# Shaping a minibinder for a YopX domain protein

An arginine stood out on one strand of the target, a YopX protein domain-containing protein from Chryseobacterium. With a nearby lysine, it formed an island of positive charge in a site otherwise rich in acidic and hydrophobic side chains.

Target sequence: MGLKQPYKIRVSFDDIGHGETAAEEFFYNNEHFNGYLVFDYHPNGTIMYEEEIRNGVVMGWVNEYYDNGIMKREKICVYSIQNSIMFRTFDEDGKETDFGLLISPETYEQYLSEYHLLD

Starting design, a helical minibinder of 68 residues: MTPEEKRRAKALEATQRMLDAVEAIYIEVHDAWRDGILTDDEYKALLRLLRPLVPAIEAVMFRNVPKP

The two are predicted to dock like this:
């Protein structure tokens, strides 16, 4: 069973509000943001790098794309960009080239259920 | 433990230490912005430089680590 990518809205990094504390928090319309935060675009205007934000913090999918729109790398983070739990990479034809867990399989399965990362 | 598993464990440990260092830089940049040392544009520019370091560091780890 594959993990479900969310259908959430996207907001550019230029339009996002930032919290005043060292704890990384993102705001949109004066509320903790929920959606995808797009950090950068390729020169042709397509999305290069985005992070899923839940209640103002990095939580869920973190995606990189080739300039043709194909997924280059996807990973799941919990509470911080530095806390990755799983990754996949793809070539420019969309073929998976690598997969890895960055935590134990037991903890990974617990996090998928606990944080509603399954479809 | 196989030699491949040992290399993976070392790569993961080194990766985590490098990511901790990126986080420390991120905290200092955020504090400088909060304290008025950096403008909004300077803060955003520095964050854009720092964010790609995470996937770059992870790419180094996986180049030298066998698949599970």
């Amino acid at each position: 069973m594959g993990l479900k990518q969310p259908y959430k809205i996207r907001v550019s990094f230029d339009d996002i509000g930032h919290g005043e504390t060292a704890a990384e928090e993102f705001f949109y319309n004066n509320e903790h943001f929920n959606g995808y935060l797009v950090f950068d675009y390729h020169p042709n205007g397509t999305i290069m790098y985005e992070e899923e934000i839940r209640n103002g913090v990095v939580m869920g999918w973190v995606n990189e794309y080739y300039d043709n729109g194909i997924m280059k790398r996807e990973k799941i983070c919990v509470y911080s960009i530095q806390n990755s739990i799983m990754f996949r990479t793809f070539d420019e034809d969309g073929k998976e080239t690598d997969f890895g867990l960055l935590i134990s399989p037991e903890t990974y399965e617990q996090y998928l259920s606990e944080y509603h990362l399954l479809d | 433990m196989t030699p491949e598993e040992k290399r993976r464990a070392k790569a993961l440990e080194a990766t985590q230490r490098m990511l901790d260092a990126v986080e420390a830089i991120y905290i200092e940049v955020h504090d400088a912005w909060r304290d008025g040392i950096l403008t909004d544009d300077e803060y955003k520019a520095l964050l854009r430089l720092l964010r790609p370091l995470v996937p770059a560091i992870e790419a180094v780890m996986f180049r030298n680590v066998p698949k599970p």

Every structure and binding outcome here was predicted, and none was measured. Each trial mutated the best design so far, called the parent, and was compared with it.

## The two binder helices

Trial 1 made K44H and E58Y in helix 2 of the starting design, which had no reliable placement on the target and so no contacts to assign. After these mutations, the binder showed a loss in predicted affinity. The variant could not be placed reliably either, leaving the loss unexplained.

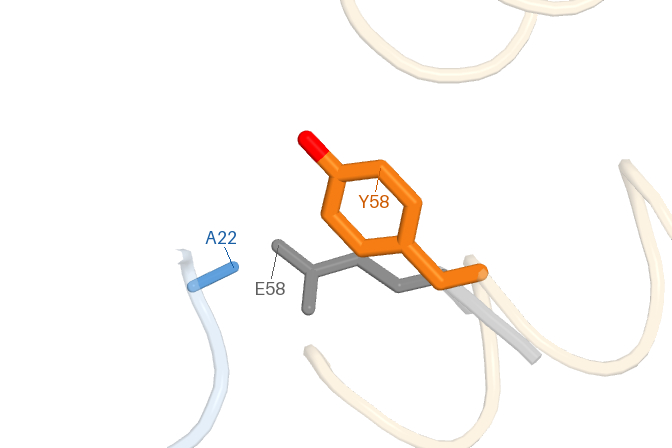
E58Y near target A22, with the old binder laid onto the new pose, the old side chain in gray, the new one in orange and the target in blue. In every panel, a dashed line is a polar contact in that particular model; the discussion ignores those that don't recur across predictions.

Trial 2 made H30Y in helix 1, where the histidine likewise had no assignable partner. Predicted binding rose, and this variant became the parent. The binder now took a defined position, with its Y30 hydrogen bonding to the backbone of target G19 and A22 and resting against those residues and A23. The larger ring and its hydroxyl probably helped anchor helix 1 to this target loop.

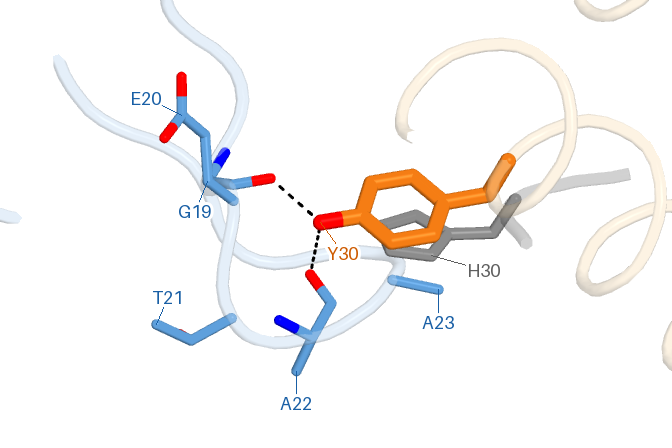
H30Y beside target G19, E20, T21, A22 and A23.

## Helix 2 and the target's strands

Trial 3 made F62W, at a phenylalanine that lay against target R73, K75, S84, F87 and L102. The variant was predicted to bind about as strongly as the parent and was not kept. Tryptophan retained these partners except R73. Elsewhere, binder R48 gained contact with target F39 and D40, and binder R51 with target I81, while binder E58 stopped packing against target K75. The gains and losses may have cancelled.

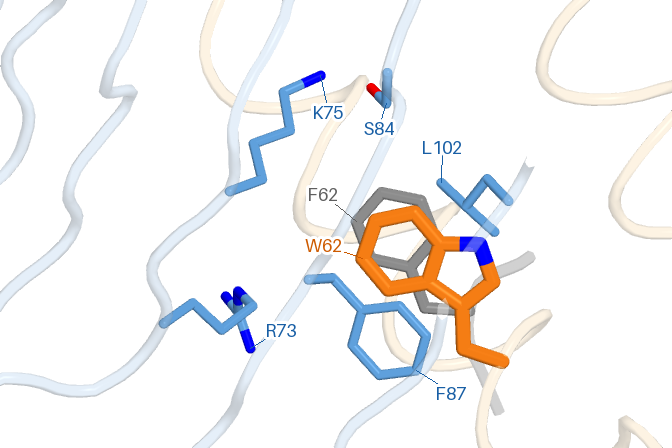
F62W among target R73, K75, S84, F87 and L102.

Trial 4 made E58K, at a glutamate that formed salt bridges with target R73 and K75. The modelled interface was far less stable, and the binder lost its defined position. A lysine here would face the target's basic patch, so attraction had probably turned into repulsion.

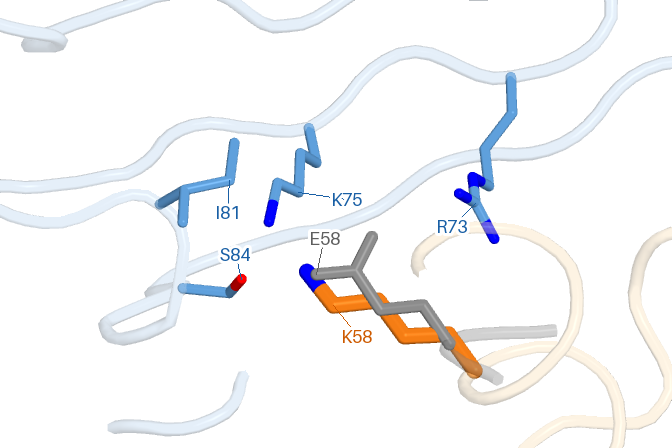
E58K laid onto the parent's pose, near target R73, K75, I81 and S84.

Trial 5 combined R51V and P52L. Binder R51 had formed salt bridges with target E24 and E51 and leaned on target F39, while binder P52 had no lasting partner. The pair brought a large loss in predicted affinity, and no dependable bound arrangement remained. A short, neutral valine could not replace the salt bridges, although the proline mutation may also have contributed.

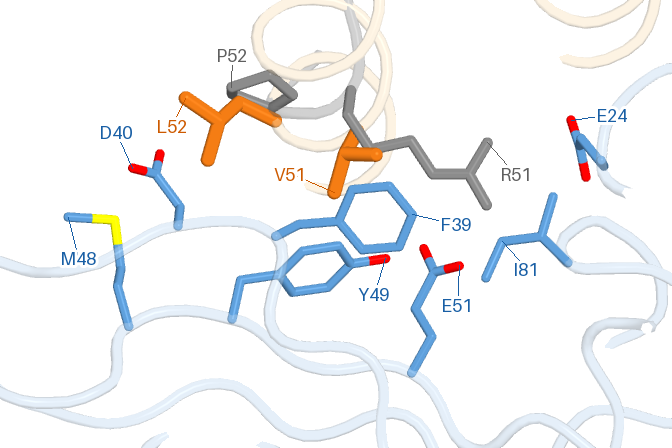
R51V and P52L laid onto the parent's pose, near target E24, F39, D40, Y49 and E51.

Trial 6 made K44E, P55F and E58W. In the parent, K44 touched target F13, the backbone of P55 hydrogen bonded to target R73, and E58 paired with target R73 and K75. Predicted binding dropped steeply, and the binder's placement became uncertain. Losing the acid at position 58 was a plausible cause, but could not be separated from the added bulk at 55 or the charge reversal at 44.

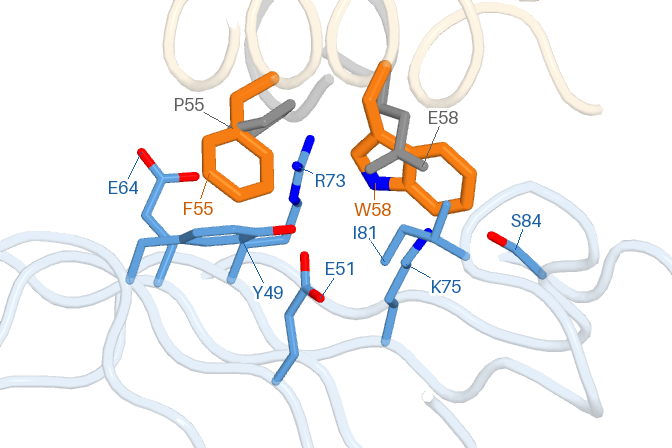
E58W and P55F laid onto the parent's pose, near target Y49, E64, R73 and K75.

Trial 7 made R51D alone, replacing the arginine that bridged target E24 and E51. The variant was predicted to bind less strongly than the parent and had no trustworthy pose. Aspartate would bring negative charge toward those glutamates, which likely repelled it.

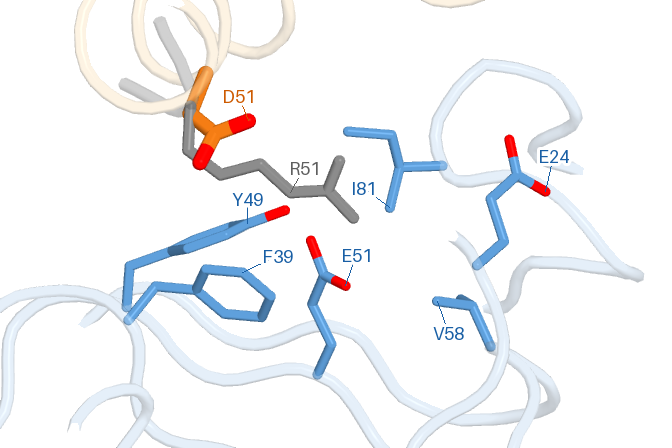
R51D with target E24, F39, Y49, E51, V58 and I81.

Trial 8 made R51K, exchanging the same bridging arginine for another positive residue. The computed interface was less stable, again without a settled position. Charge alone was apparently insufficient. Arginine reaches farther than lysine, and its flat guanidinium group can donate hydrogen bonds in several directions, which may have let it span target E24 and E51.

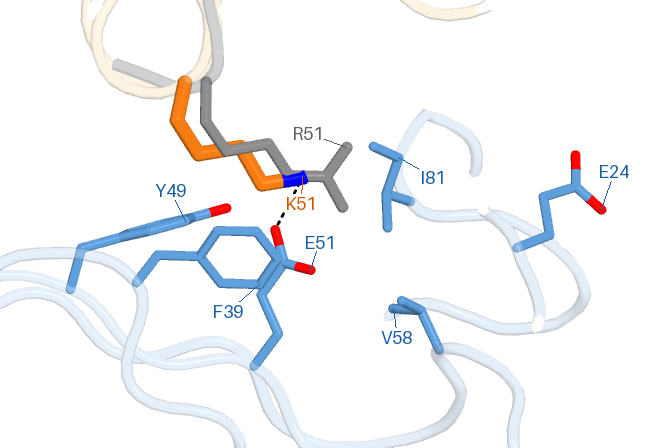
R51K with target E24, F39, Y49, E51, V58 and I81.

## Around target Q82 and R73

Trial 9 made E23K in helix 1, where the glutamate touched and hydrogen bonded to target Q82. The binder showed a loss in expected affinity and could no longer be placed with confidence. Glutamate can accept a hydrogen bond from a glutamine amide whereas lysine cannot, and this parent may have depended on that bond.

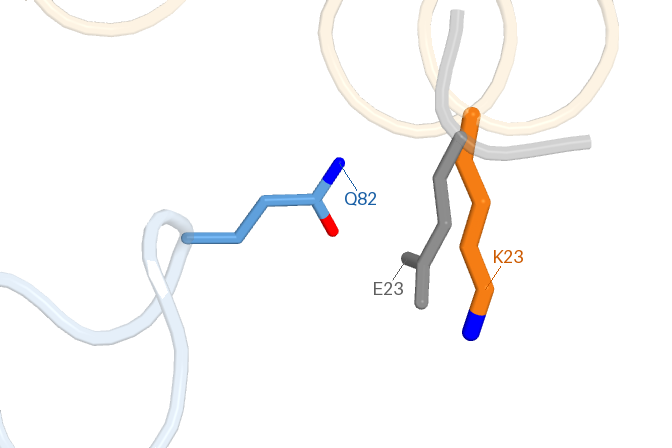
E23K beside target Q82.

Trial 10 made L19Y, at a leucine that also rested on target Q82. Predicted binding stayed about level, and the parent was retained. Tyrosine kept the same contact, while binder E23 and R34 stopped packing against target Q82 and E20, respectively. The larger ring seemed to find nothing that leucine had missed.

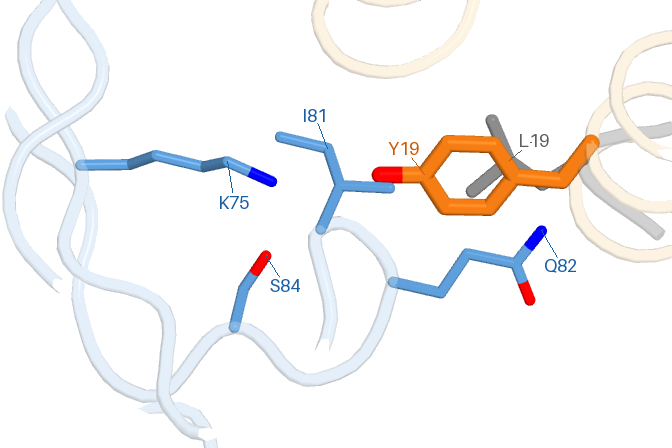
L19Y near target K75, I81, Q82 and S84.

Trial 11 made E58P, at the helix 2 glutamate paired with target R73 and K75. The variant was predicted to bind far less strongly than the parent and lacked a reliable pose. Proline removed the charge and may also have distorted the helix. Taken with the lysine and tryptophan variants, this suggested that the basic patch needed an acidic partner.

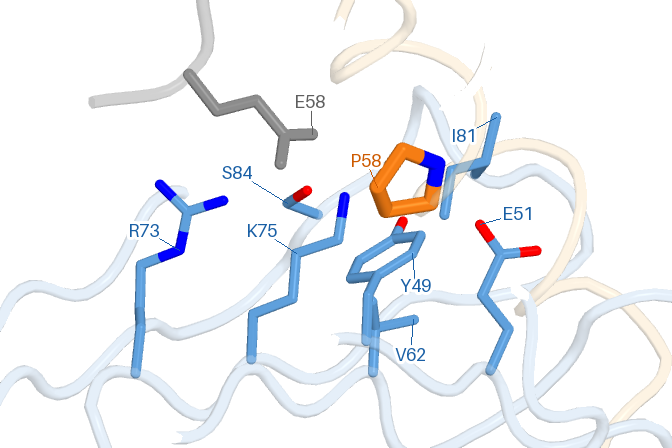
E58P laid onto the parent's pose, near target Y49, R73, K75 and I81.

Trial 12 combined Y26R and P55D. Binder Y26 had lain against target E24, and binder P55 had offered its backbone to target R73. The modelled interface was about as stable as before, and neither mutation was kept.

The binder shifted, with its R26 forming a salt bridge to target E24, hydrogen bonding to target S80 and Q82, and touching target I81. Binder D55 paired with target R73 and K75 but sat near the like charge of target E64. Binder Y30 traded contacts at target G19 and A22 for others at E24 and E25. Repulsion and rearrangement may have offset the new salt bridges.

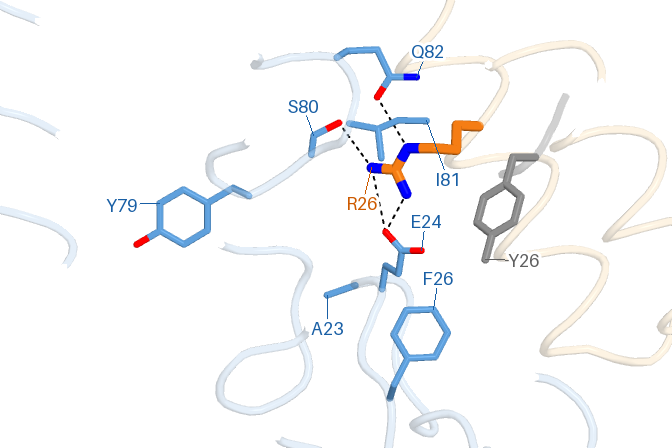
Y26R near target E24, F26, S80, I81 and Q82.

## The middle of the interface

Trial 13 made I27V and P55V. Binder I27 had no persistent target contact, and binder P55 had its backbone hydrogen bond to target R73. The binder showed a large gain in predicted affinity, and both mutations passed into the new parent.

Binder V55 now sat against target Y49, while binder V27 still had no steady partner. Binder K44, R48 and R51 gained contacts with target H18, the F39 backbone and I81, respectively, although binder Y30 let go of target G19 and binder E23 stopped packing against target Q82. A compact hydrophobic side chain plausibly suited the tyrosine ring, and removing proline may have let helix 2 settle differently. Neither mutation was tested alone, so the credit belonged to the pair.

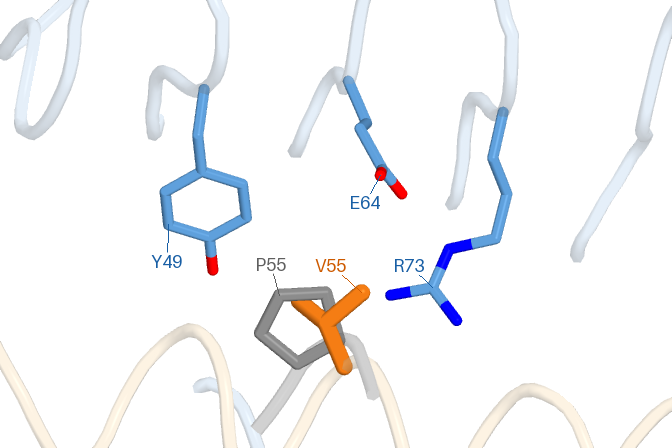
P55V with target Y49, E64 and R73.

Trial 14 made V54Q, at a valine that touched target I81. Predicted binding dropped. Glutamine kept that contact and added hydrogen bonds to the target's I81 backbone and Q82. However, binder E23 exchanged its hydrogen bond to target Q82 for simple packing, and binder K44 left target H18. The new bonds perhaps failed to repay the cost of taking a polar amide out of water and disturbing its neighbors.

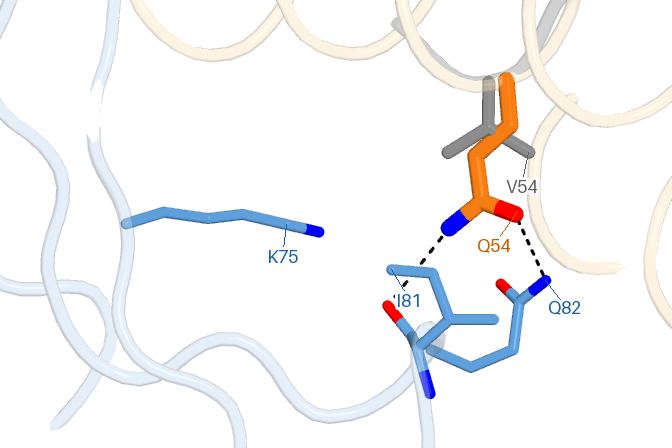
V54Q near target K75, I81 and Q82.

Trial 15 made R48H, V54K and F62I. Binder R48 had formed salt bridges with target D14 and D40, touched target F13 and hydrogen bonded to the target's F39 backbone. Binder V54 had touched target I81, and binder F62 had covered target R73, K75, F87 and L102. The computed interface was far less stable, with no clear bound position. Lost salt bridges, a charge beside a hydrophobic residue and a missing aromatic ring could each have contributed.

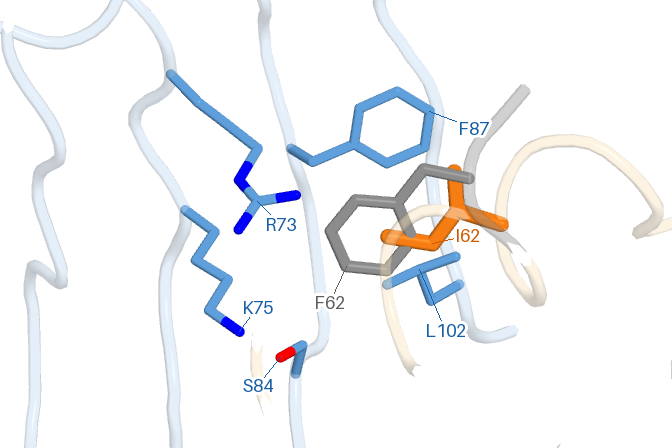
F62I among target R73, K75, S84, F87 and L102.

Trial 16 made Y26R alone, at the tyrosine resting on target E24. The variant was predicted to bind more strongly than the parent and replaced it. Binder R26 hydrogen bonded to the backbone of target A22, while binder E23 lost its hydrogen bond to target Q82. This exchange did not clearly explain the gain, though positive charge may have suited the acidic surroundings. The level result in trial 12 had involved a different parent as well as P55D, and either might have masked a benefit.

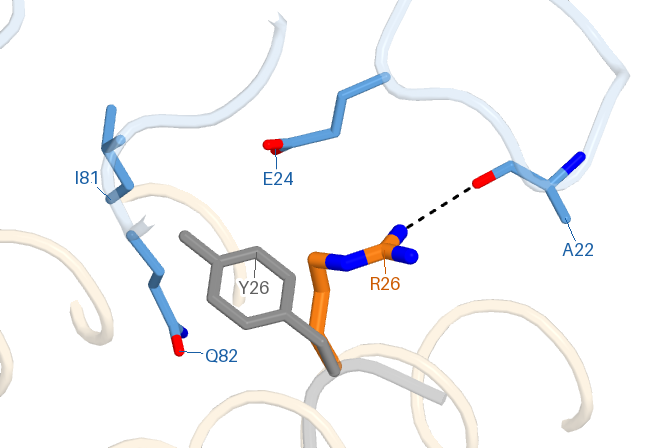
Y26R with target A22, E24, I81 and Q82.

## The rim and beyond

Trial 17 combined E23R, Y43F and P52K. Binder E23 by then only grazed target Q82, binder Y43 just reached target H18, and binder P52 had no regular partner. The modelled interface was more stable, and all three mutations were carried forward.

Binder R23 lay against target Q82 and binder F43 against target H18, while binder K52 brushed target D40. Binder R26 left the target's A22 backbone for a salt bridge with E24 and a hydrogen bond with Q82, which also bonded to the backbone of binder L19. Binder Y30 lost a bond to the target's E20 backbone, and binder K44 lost contact with target H18.

Closer packing and more positive charge against an acidic target may both have helped, but no single mutation could be credited. Unlike E23K earlier, E23R replaced a glutamate that had already lost its hydrogen bond, which may explain why a basic residue was now accommodated.

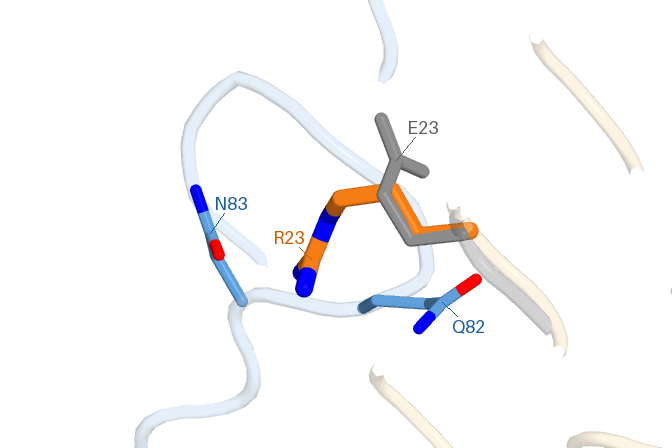
E23R beside target Q82 and N83.

Trial 18 made K6R, L46F and L53A, all at positions without sustained target contact. The binder showed roughly the same predicted affinity as the parent, which was retained. None of the new side chains engaged the target, probably the reason so little changed. Binder K44 swapped its hydrogen bond to the target's D14 backbone for bonds to target H18 and the F13 and I16 backbones, without evident benefit.

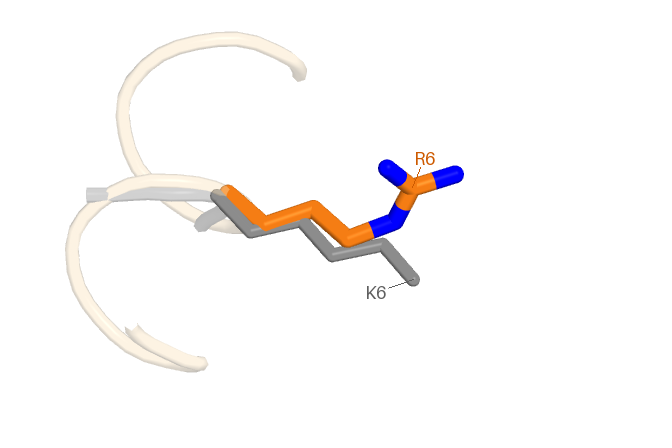
K6R, with no target residue close enough to be drawn.

Trial 19 made F62Y, at the ring lying against target R73, K75, F87 and L102. Predicted binding stayed about level, and the mutation was not kept. Tyrosine added a hydrogen bond to target S84 and binder K67 reached target G100, but neither Y62 nor E58 of the binder packed against target K75 any longer. As with tryptophan, a different aromatic ring seemed to be tolerated without offering an advantage.

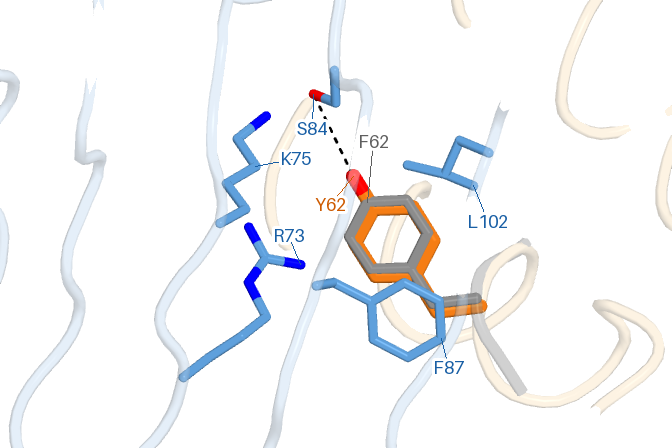
F62Y among target R73, K75, S84, F87 and L102.

## The interface as a whole

The best design came from trial 17 and was predicted to bind far better than the start. It carried E23R, Y26R, I27V, H30Y, Y43F, P52K and P55V.

Final sequence: MTPEEKRRAKALEATQRMLDAVRAIRVEVYDAWRDGILTDDEFKALLRLLRKLVVAIEAVMFRNVPKP

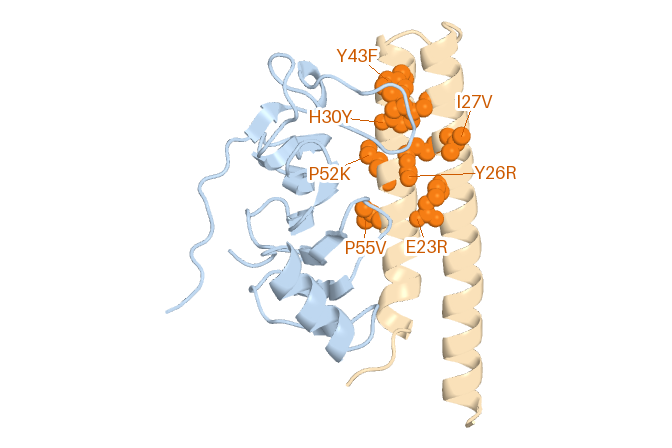
The whole final complex, with the target in pale blue, the binder in pale orange and the side chains that differ from the start as orange spheres.

Along binder helix 2, the predictions favored charges matched to each patch of the target. The clearest cases were arginine at 51, spanning target E24 and E51, and glutamate at 58, facing target R73 and K75. Arginine at 48 paired with target D14 and D40, though it was never tested alone. Around these charges, the favored design had valine at 54 and 55, against target Q82 and Y49, and an aromatic ring at 62 over target F87 and L102, where phenylalanine, tyrosine and tryptophan served about equally.

Along binder helix 1, the predictions favored tyrosine at 30 against the target loop around A22, and arginine at 26 beside target E24 and Q82. Binder R23, V27, F43, K52 and V55 were supported only as parts of combined changes.

The predictions argued against replacing binder R51, even with lysine, against removing the acid at 58, and against a long polar side chain at 54. They also gave reason to distrust added hydrogen bonds or salt bridges that came at the expense of existing contacts.